# Side-chain replacements in a nanobody against a Sesamum ribonuclease H

The nanobody covered a largely helical surface of a ribonuclease H protein from Sesamum. Phenylalanine, leucine and isoleucine side chains formed a hydrophobic patch there, accompanied by polar helix residues and a loop bearing an asparagine and an aspartate.

Target sequence: MKVKWNKPDRGRIKINTDGASKGNPGPSGAGGIARDEKGVAIFAFYEFIGEATNMYAEIFGLFKALQVCQNENIDLIWIKVDAVNLIRLIKEPSKGHRSLQHMLSHINLFLKIVEFKITHIYREGNKTADHLANFACSTKSSKVYREDELHGHITGILKCDSLGIPYIRTK

Starting nanobody: EVQLVESGGGLVQPGGSLRLSCAASGGTSGNAITGWFRQAPGKEREFVAAILWRNGRTAYADSVKGRFTISADNSKNTAYLQMNSLKPEDTAVYYCAKLQNLAHEDWGQGTLVTVSS

In silico complex, binder last:
Amino acid sequence: MKVKWNKPDRGRIKINTDGASKGNPGPSGAGGIARDEKGVAIFAFYEFIGEATNMYAEIFGLFKALQVCQNENIDLIWIKVDAVNLIRLIKEPSKGHRSLQHMLSHINLFLKIVEFKITHIYREGNKTADHLANFACSTKSSKVYREDELHGHITGILKCDSLGIPYIRTK
Amino acid sequence: EVQLVESGGGLVQPGGSLRLSCAASGGTSGNAITGWFRQAPGKEREFVAAILWRNGRTAYADSVKGRFTISADNSKNTAYLQMNSLKPEDTAVYYCAKLQNLAHEDWGQGTLVTVSS
């Protein structure tokens, strides 16, 4: 099935996240981007995790995105990920490995209290998050970009992401 | 650092009520979440209720919906858990927790609630 990237509902912030690992376990990174209803980026991030499994990296990506949401007072959200097992673990956290439980418990507490949707997308619709995760992994670096920092570096990273994702606009 | 102090626990008959308080030292950020959790002897800690300070949104465990009410008073930096229609299975040590930045959590020392005839 082909899935296009869709803009968030009015007032709802659409959040795409991904994790990358070079081996399972191996050097890992996470990335994410949040956009408003007009497709304008609100924040983006990449983070080098060190040695981790692919599932750990996927969960970490979501965890980091929601941490930024809490800090930025974002409580109306639509989470889009390309890992079906992550969605299952969010809905049934007791089925996750014990090493993941700290992040899962904090994610689930936040999601109980905010208004959220969570859906699967194919990797083709998640390329920005995938690119950011791999960038973190390859460069062993971490950064969070907010509204006033979103241009330049992020635009350069996203130029390789040429597959129909809306432009990140400068404010 | 924030210190959290719970109070209001005690012994109560089934069907009775108690109100727990969780007072925070220092300010509470508008984006903070305060939650109540409980742990019965020999069991894992479980979620009870939570409130988002910024807008007062709440969440409850299914086992307490309709019986427990969480609230917050910004002027006193205090969250409350009103517990009505108490049952023996509500017997536990109740902990409040404050979650900031999703990863940073502070916990109180707990207050014992015993519901028995």

All structures and binding outcomes were computed predictions, not measurements. Residues were numbered sequentially along each chain, without an antibody numbering scheme.

At the start, all three binding loops (CDRs) met the target. Binder Ile33 in CDR1 lay against target Leu109, Phe110 and Ile113, while Arg54 and Asn55 in CDR2 engaged target Asp75. In CDR3, the backbone hydrogen-bonded to target Gln70, and Leu102 nestled among target Phe63, Leu66, Gln67, His106 and Phe110.

## Trial 1: Positions 50, 52 and 54

With tyrosine in place of Ala50, proline in place of Leu52 and isoleucine in place of Arg54, all in CDR2, binding was expected to be weaker than the starting design's. Tyr50 made fuller contact with target Leu109 and Ile113, and Pro52 still met Ile113. However, the salt bridge from position 54 to target Asp75 disappeared, binder Ile33 left target Phe110, and framework Phe47 left target Leu109 and Lys112. The bulkier tyrosine may have displaced its neighbours.

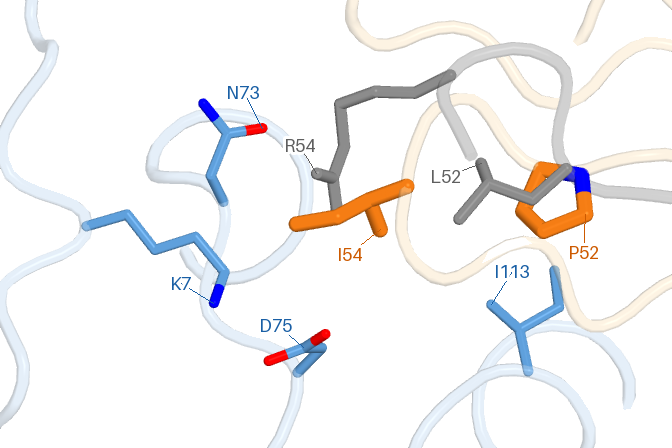
Isoleucine in place of Arg54 and proline in place of Leu52 (old side chains gray, new orange), with target Lys7, Asn73, Asp75 and Ile113 (blue). The close-ups each come from a single predicted structure, whose polar contacts are dashed; the text goes by what most predictions agree on, which may be fewer bonds.

## Trial 2: Positions 52, 54, 99 and 102

When the starting design received phenylalanine in place of Leu52, proline in place of Leu99 and isoleucine in place of both Arg54 and Leu102, predicted binding weakened. The pose shifted, and Phe52 reached target Gln70, but positions 99 and 102 lost their backbone hydrogen bonds to it. Ile102 only grazed the target. Proline's rigidity or isoleucine's branching near the backbone may have distorted CDR3.

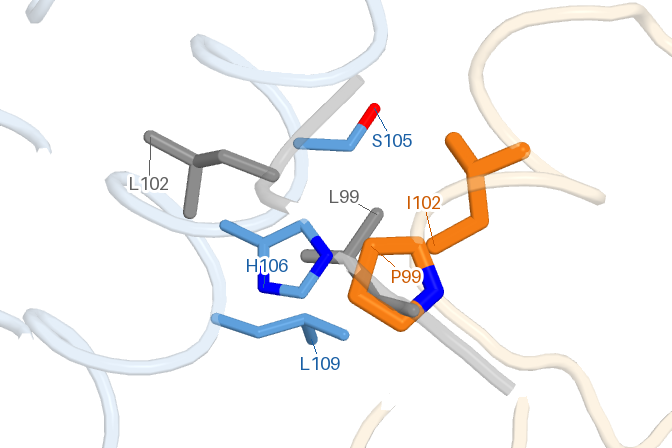
Isoleucine in place of Leu102 and proline in place of Leu99, with target Ser105, His106 and Leu109 and the old binder overlaid on the new pose.

## Trial 3: Positions 29, 31 and 52

Leucine in place of Ser29 and histidine in place of Asn31 in CDR1, together with tryptophan in place of Leu52, were predicted to benefit binding. Leu52 had met only target Ile113, whereas Trp52, in a shifted pose, also reached Gln70, Asn73, Ile74, Asp75, Phe110 and Val114. Its broad ring plausibly outweighed the loss of binder Arg54's salt bridge, although its effect was not isolated. Leu29 made no stable contact, and His31 only brushed target Gln70. All three replacements were carried forward.

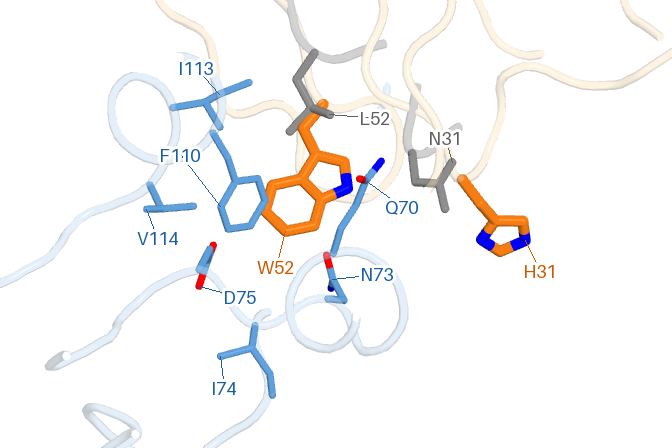
Tryptophan in place of Leu52 and histidine in place of Asn31, with target Gln70, Asn73, Asp75, Phe110 and Ile113.

## Trial 4: Positions 52, 54, 101 and 104

The variant with arginine in place of Trp52, serine in place of both Arg54 and Asn101, and glutamine in place of His104 showed far poorer predicted binding than the best design so far. It could not be placed reliably, so its contacts were unknown. Removing the tryptophan's broad footprint was one plausible cause, but Asn101 and His104 in CDR3 had also hydrogen-bonded to the target.

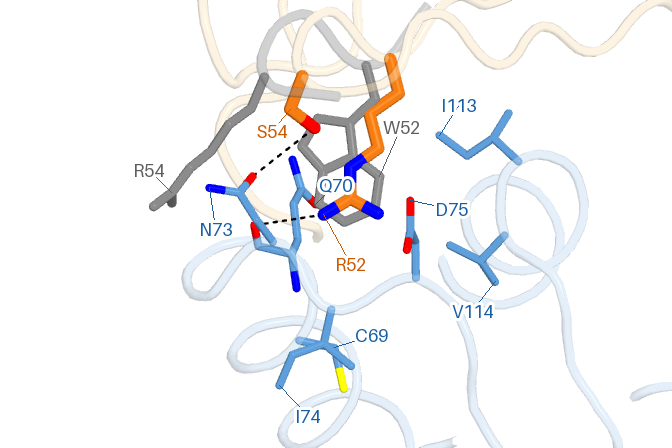
Arginine in place of Trp52 and serine in place of Arg54, with target Gln70, Asn73, Asp75 and Ile113.

## Trial 5: Positions 54, 99, 100 and 103

Serine in place of both Arg54 and Gln100, phenylalanine in place of Leu99 and glycine in place of Ala103 were together predicted to strengthen binding. Ser54 hydrogen-bonded to target Asn73, while Ser100 stayed peripheral. Phe99 retained the contacts with target Gln70 and Leu109 and added His106, to which the binder's Gly103 backbone now bonded. Binder Arg57 also no longer sat near the like charge of target Lys7. Several of these gains may have contributed, and all four replacements were kept.

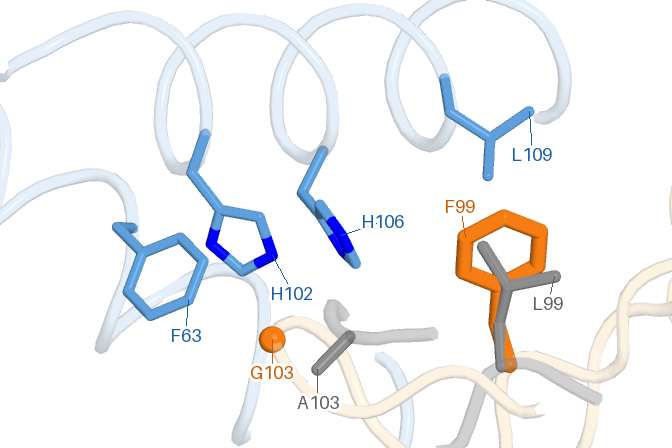
Phenylalanine in place of Leu99 and glycine in place of Ala103, with target Phe63, His102, His106 and Leu109.

## Trial 6: Positions 33, 57 and 101

Alanine in place of Ile33, methionine in place of Arg57 and serine in place of Asn101 gave a binder predicted to be far poorer than the best design so far. No dependable pose emerged. Alanine was probably too short to cover target Phe110 and Ile113 as Ile33 had, and neutral methionine could not reproduce the salt bridge from CDR2's Arg57 to target Asp75.

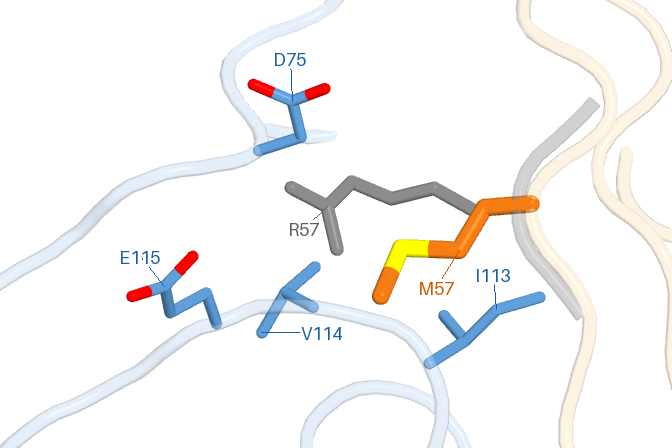
Methionine in place of Arg57, overlaid on the earlier pose, with target Asp75, Ile113, Val114 and Glu115.

## Trial 7: Positions 33, 54, 99 and 102

For tryptophan in place of Ile33, histidine in place of Ser54, valine in place of Phe99 and serine in place of Leu102, expected binding was far weaker. The variant's placement was uncertain. The smaller CDR3 side chains may have uncovered the surface around target Phe63, His106 and Leu109, while tryptophan may have crowded the site that isoleucine had occupied.

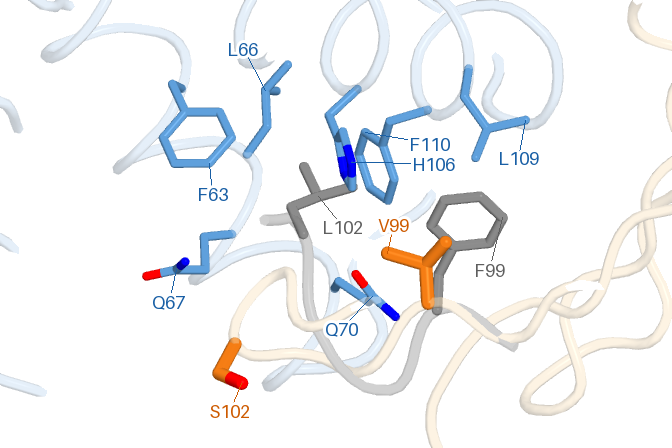
Serine in place of Leu102 and valine in place of Phe99, overlaid on the earlier pose, with target Phe63, Leu66, His106, Leu109 and Phe110.

## Trial 8: Positions 57, 101 and 103

When glutamate was introduced in place of Arg57, tryptophan in place of Asn101 and tyrosine in place of Gly103, modelled binding fell sharply. Without a reliable pose, the causes could only be inferred. Glutamate would be expected to repel target Asp75, and two large rings may not have fitted where small residues had met target Gln67 and His106.

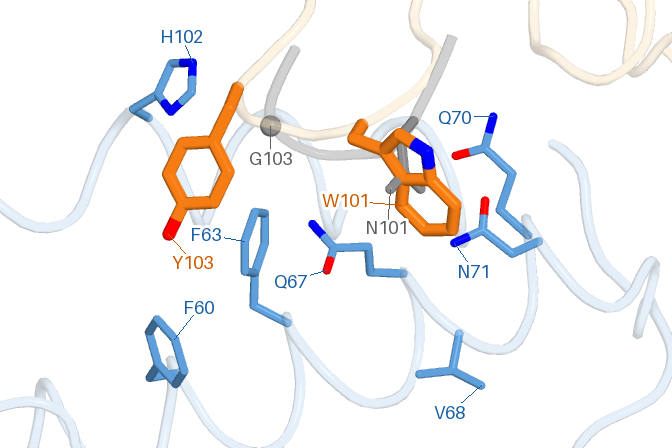
Tryptophan in place of Asn101 and tyrosine in place of Gly103, overlaid on the earlier pose, with target Phe63, Gln67, Gln70 and His102.

## Trial 9: Positions 55, 59, 99 and 103

Proline in place of Asn55, serine in place of Ala59, aspartate in place of Phe99 and valine in place of Gly103 were predicted to be strongly detrimental. Pro55 lost the hydrogen bonds to target Asn73 and Asp75. Asp99 bonded to target Gln70 but left Leu109, whose hydrophobic surface probably suited a charge poorly. Val103 exchanged the backbone bond to target His106 for contact with target Gln101 and His102. A new bond from Ser59 to the backbone of target Lys112 did not compensate.

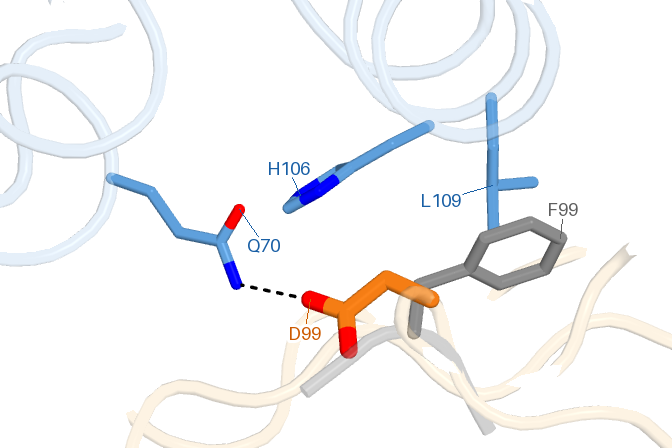
Aspartate in place of Phe99, with target Gln70, His106 and Leu109 and the old binder overlaid on the new pose.

## Trial 10: Positions 31, 58 and 101

The variant with tyrosine in place of His31, tryptophan in place of Thr58 and glutamine in place of Asn101 showed poorer predicted binding. Tyr31 lay against target Trp5, giving up hydrogen bonds to target Gln70 and Asn71 that may have anchored CDR1. Trp58 in CDR2 remained marginal despite its size. Position 101 moved from target Gln67 to Gln70 and Asn71, and binder Ser54 lost its bond to target Asn73.

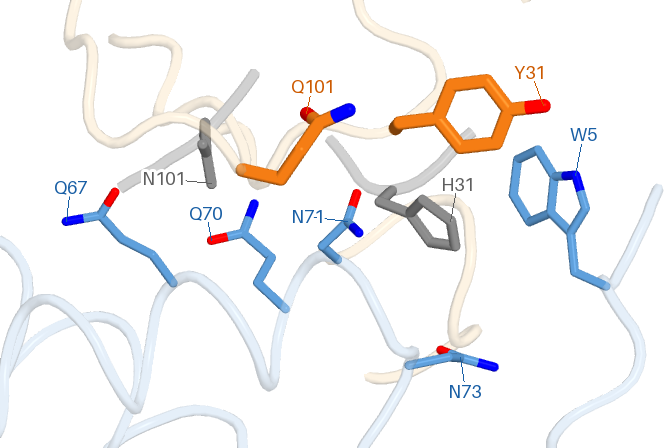
Tyrosine in place of His31 and glutamine in place of Asn101, with target Trp5, Gln67, Gln70 and Asn71.

## Trial 11: Positions 32, 55, 57 and 101

Valine in place of Ala32, aspartate in place of Asn55, tyrosine in place of Arg57 and leucine in place of Asn101 were predicted to weaken binding greatly. No trustworthy complex was obtained. Ala32 had contributed little direct contact, but CDR2 lost a positive charge and gained a negative one at positions facing target Asp75, probably an unfavorable combination.

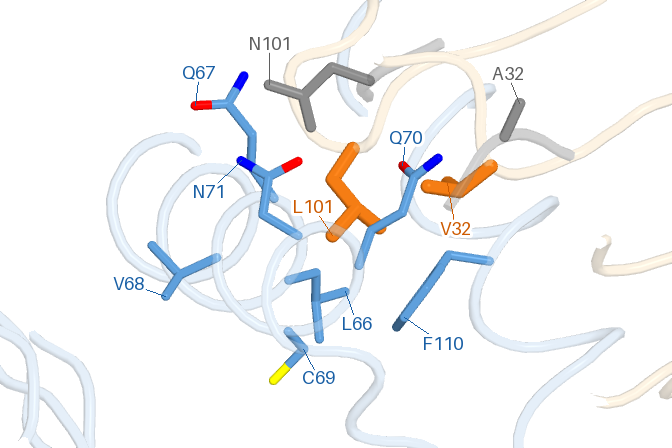
Leucine in place of Asn101 and valine in place of Ala32, overlaid on the earlier pose, with target Gln67, Gln70 and Asn71.

## Trial 12: Positions 52, 57, 58 and 101

Glutamine in place of Trp52, tryptophan in place of Arg57, phenylalanine in place of Thr58 and serine in place of Asn101 made a far poorer predicted binder. Gln52 hydrogen-bonded to target Asn73 and the Gln70 backbone but no longer covered Phe110, Ile113 and Val114. Trp57 reached target Lys4 and Trp5 but lacked the salt bridge. Phe58 made only glancing contact, and Ser101 met target Gln70 and Asn71. The new contacts apparently could not replace hydrophobic coverage and charge pairing.

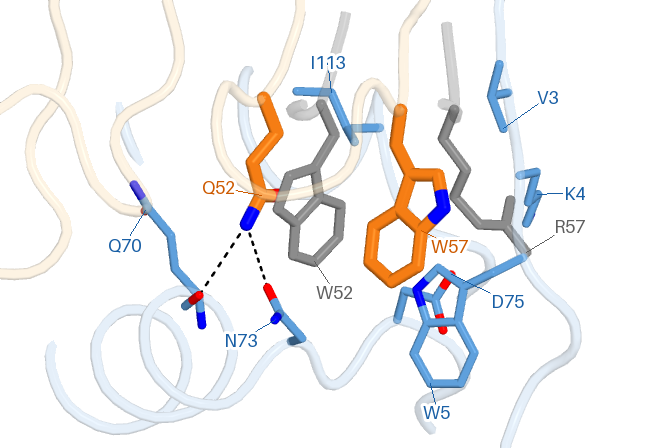
Glutamine in place of Trp52 and tryptophan in place of Arg57, with target Lys4, Trp5, Gln70, Asn73 and Asp75.

## Trial 13: Positions 51, 57, 99 and 100

With leucine in place of Ile51, lysine in place of Arg57, tyrosine in place of Phe99 and methionine in place of Ser100, expected binding was on par with the best design so far. Lys57 preserved the salt bridge to target Asp75, and Tyr99 kept the contacts with target Gln70, His106 and Leu109, suggesting that similar chemistry sufficed. Leu51 stayed peripheral, and Met100 added a backbone bond to target Gln70. These replacements were not carried forward.

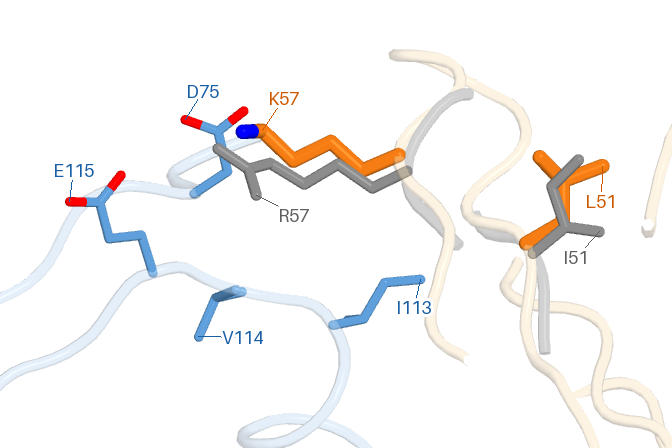
Lysine in place of Arg57 and leucine in place of Ile51, with target Asp75, Ile113, Val114 and Glu115.

## Trial 14: Positions 32, 57, 101 and 102

When glycine was introduced in place of Ala32, isoleucine in place of Arg57, aspartate in place of Asn101 and asparagine in place of Leu102, predicted binding weakened greatly. Ile57 still touched target Asp75 and Ile113 but offered no charge, and polar Asn102 left the hydrophobic patch. Both losses may have mattered. Asp101 moved to target Gln70 and Asn71, and beside the still marginal Gly32, binder His31 lost its hold on target Gln70.

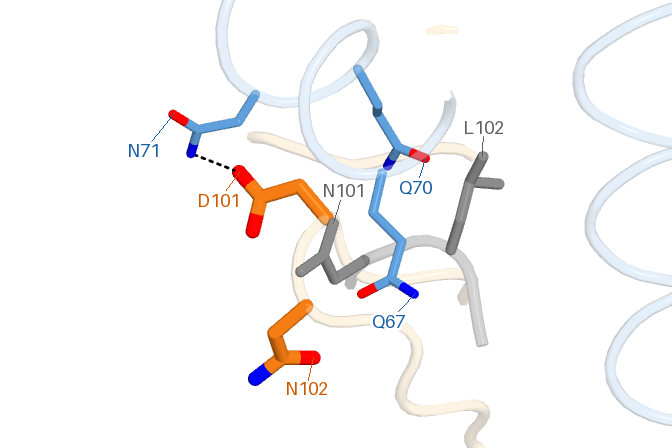
Asparagine in place of Leu102 and aspartate in place of Asn101, with target Gln67, Gln70 and Asn71 and the old binder overlaid on the new pose.

## Trial 15: Positions 54, 99, 100 and 101

Aspartate in place of Ser54, tyrosine in place of Phe99, asparagine in place of Ser100 and arginine in place of Asn101 were computed to be strongly detrimental. The binding pose was unresolved. Because Tyr99 had been tolerated in trial 13, likelier causes were an acid near target Asp75 or a long arginine where Asn101 had met target Gln67.

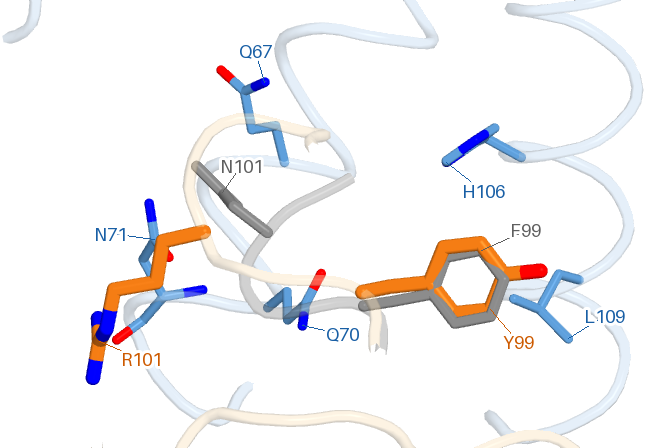
Tyrosine in place of Phe99 and arginine in place of Asn101, overlaid on the earlier pose, with target Gln67, Gln70, His106 and Leu109.

## Trial 16: Positions 52, 58 and 102

The variant with tyrosine in place of both Trp52 and Leu102 and valine in place of Thr58 showed far poorer modelled binding. Tyr52 retained target Gln70, Phe110 and Ile113 but missed Asn73, Asp75 and Val114. Tyr102 kept only a backbone bond to target Gln67, and Val58 made no lasting contact. Tyrosine may have been too narrow at position 52 and too bulky at 102.

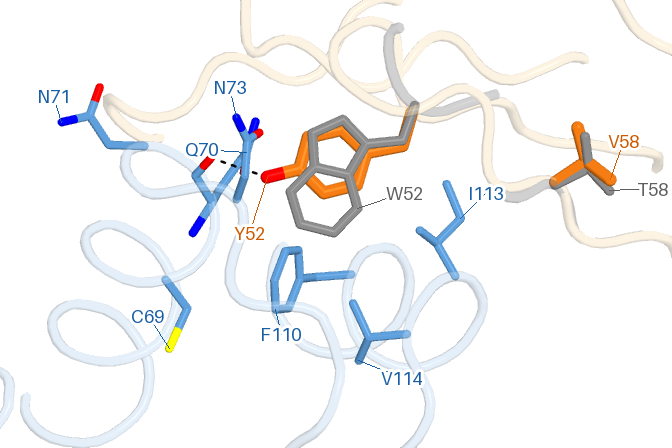
Tyrosine in place of Trp52 and valine in place of Thr58, with target Gln70, Asn73, Phe110, Ile113 and Val114.

## Trial 17: Positions 31, 34, 101 and 105

Asparagine in place of His31, alanine in place of Asn101 and isoleucine in place of both Thr34 and Glu105 were predicted to strengthen binding, and were kept. In CDR1, Asn31 preserved the hydrogen bonds to target Gln70 and Asn71, while Ile34 made no stable contact. In CDR3, Ala101 rested against target Gln70 and Asn71, and Ile105 leaned on target His102, giving up glutamate's hydrogen bonds.

The binder's Ser100 and Gly103 backbones gained bonds to target His106 and His102, respectively, and binder Ile33 regained target Leu109. Binder Leu102, however, left target Leu66 and Gln67. A resettled CDR3 may explain the gain, but no single replacement could be credited.

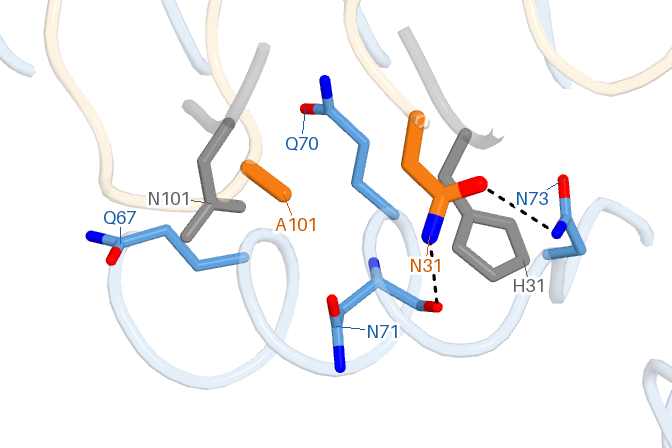
Asparagine in place of His31 and alanine in place of Asn101, with target Gln67, Gln70, Asn71 and Asn73.

## The resulting design and the target's preferences

The best design overall came from trial 17, building on trials 3 and 5. It carried Leu29, Ile34, Trp52, Ser54, Phe99, Ser100, Ala101, Gly103 and Ile105, with the original Asn31 restored. Its interface was modelled with confidence, and its predicted binding was far better than the starting design's.

Final sequence: EVQLVESGGGLVQPGGSLRLSCAASGGTLGNAIIGWFRQAPGKEREFVAAIWWSNGRTAYADSVKGRFTISADNSKNTAYLQMNSLKPEDTAVYYCAKFSALGHIDWGQGTLVTVSS

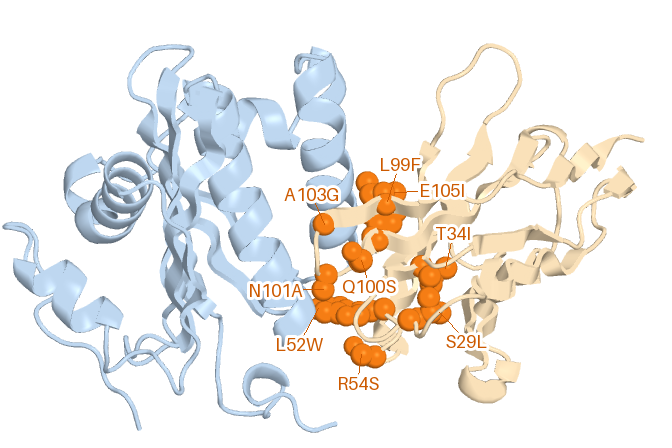
The whole final complex, with the target pale blue, the binder pale orange and side chains that differ from the start as orange spheres.

Because replacements always came in groups, preferences at single positions remained inferences. The predictions favored hydrophobic coverage of target Leu109, Phe110 and Ile113, supplied by binder Ile33, a broad tryptophan at 52 and an aromatic ring at 99. At the target loop, they favored arginine or lysine at binder position 57 opposite Asp75, and neutral hydrogen-bonding residues at 54 and 55 opposite Asn73. Backbone bonds to target Gln70, His102 and His106 completed the interface, with asparagine or histidine at binder position 31 and small residues at 101 and 103.

The predictions disfavored variants that shrank binder Trp52, removed the positive charge at 57, put acids near target Asp75 or Leu109, or added bulk at binder positions 101 and 103. They also favored keeping binder Leu102: it was not among the final design's steady contacts, yet every variant that replaced it fared worse.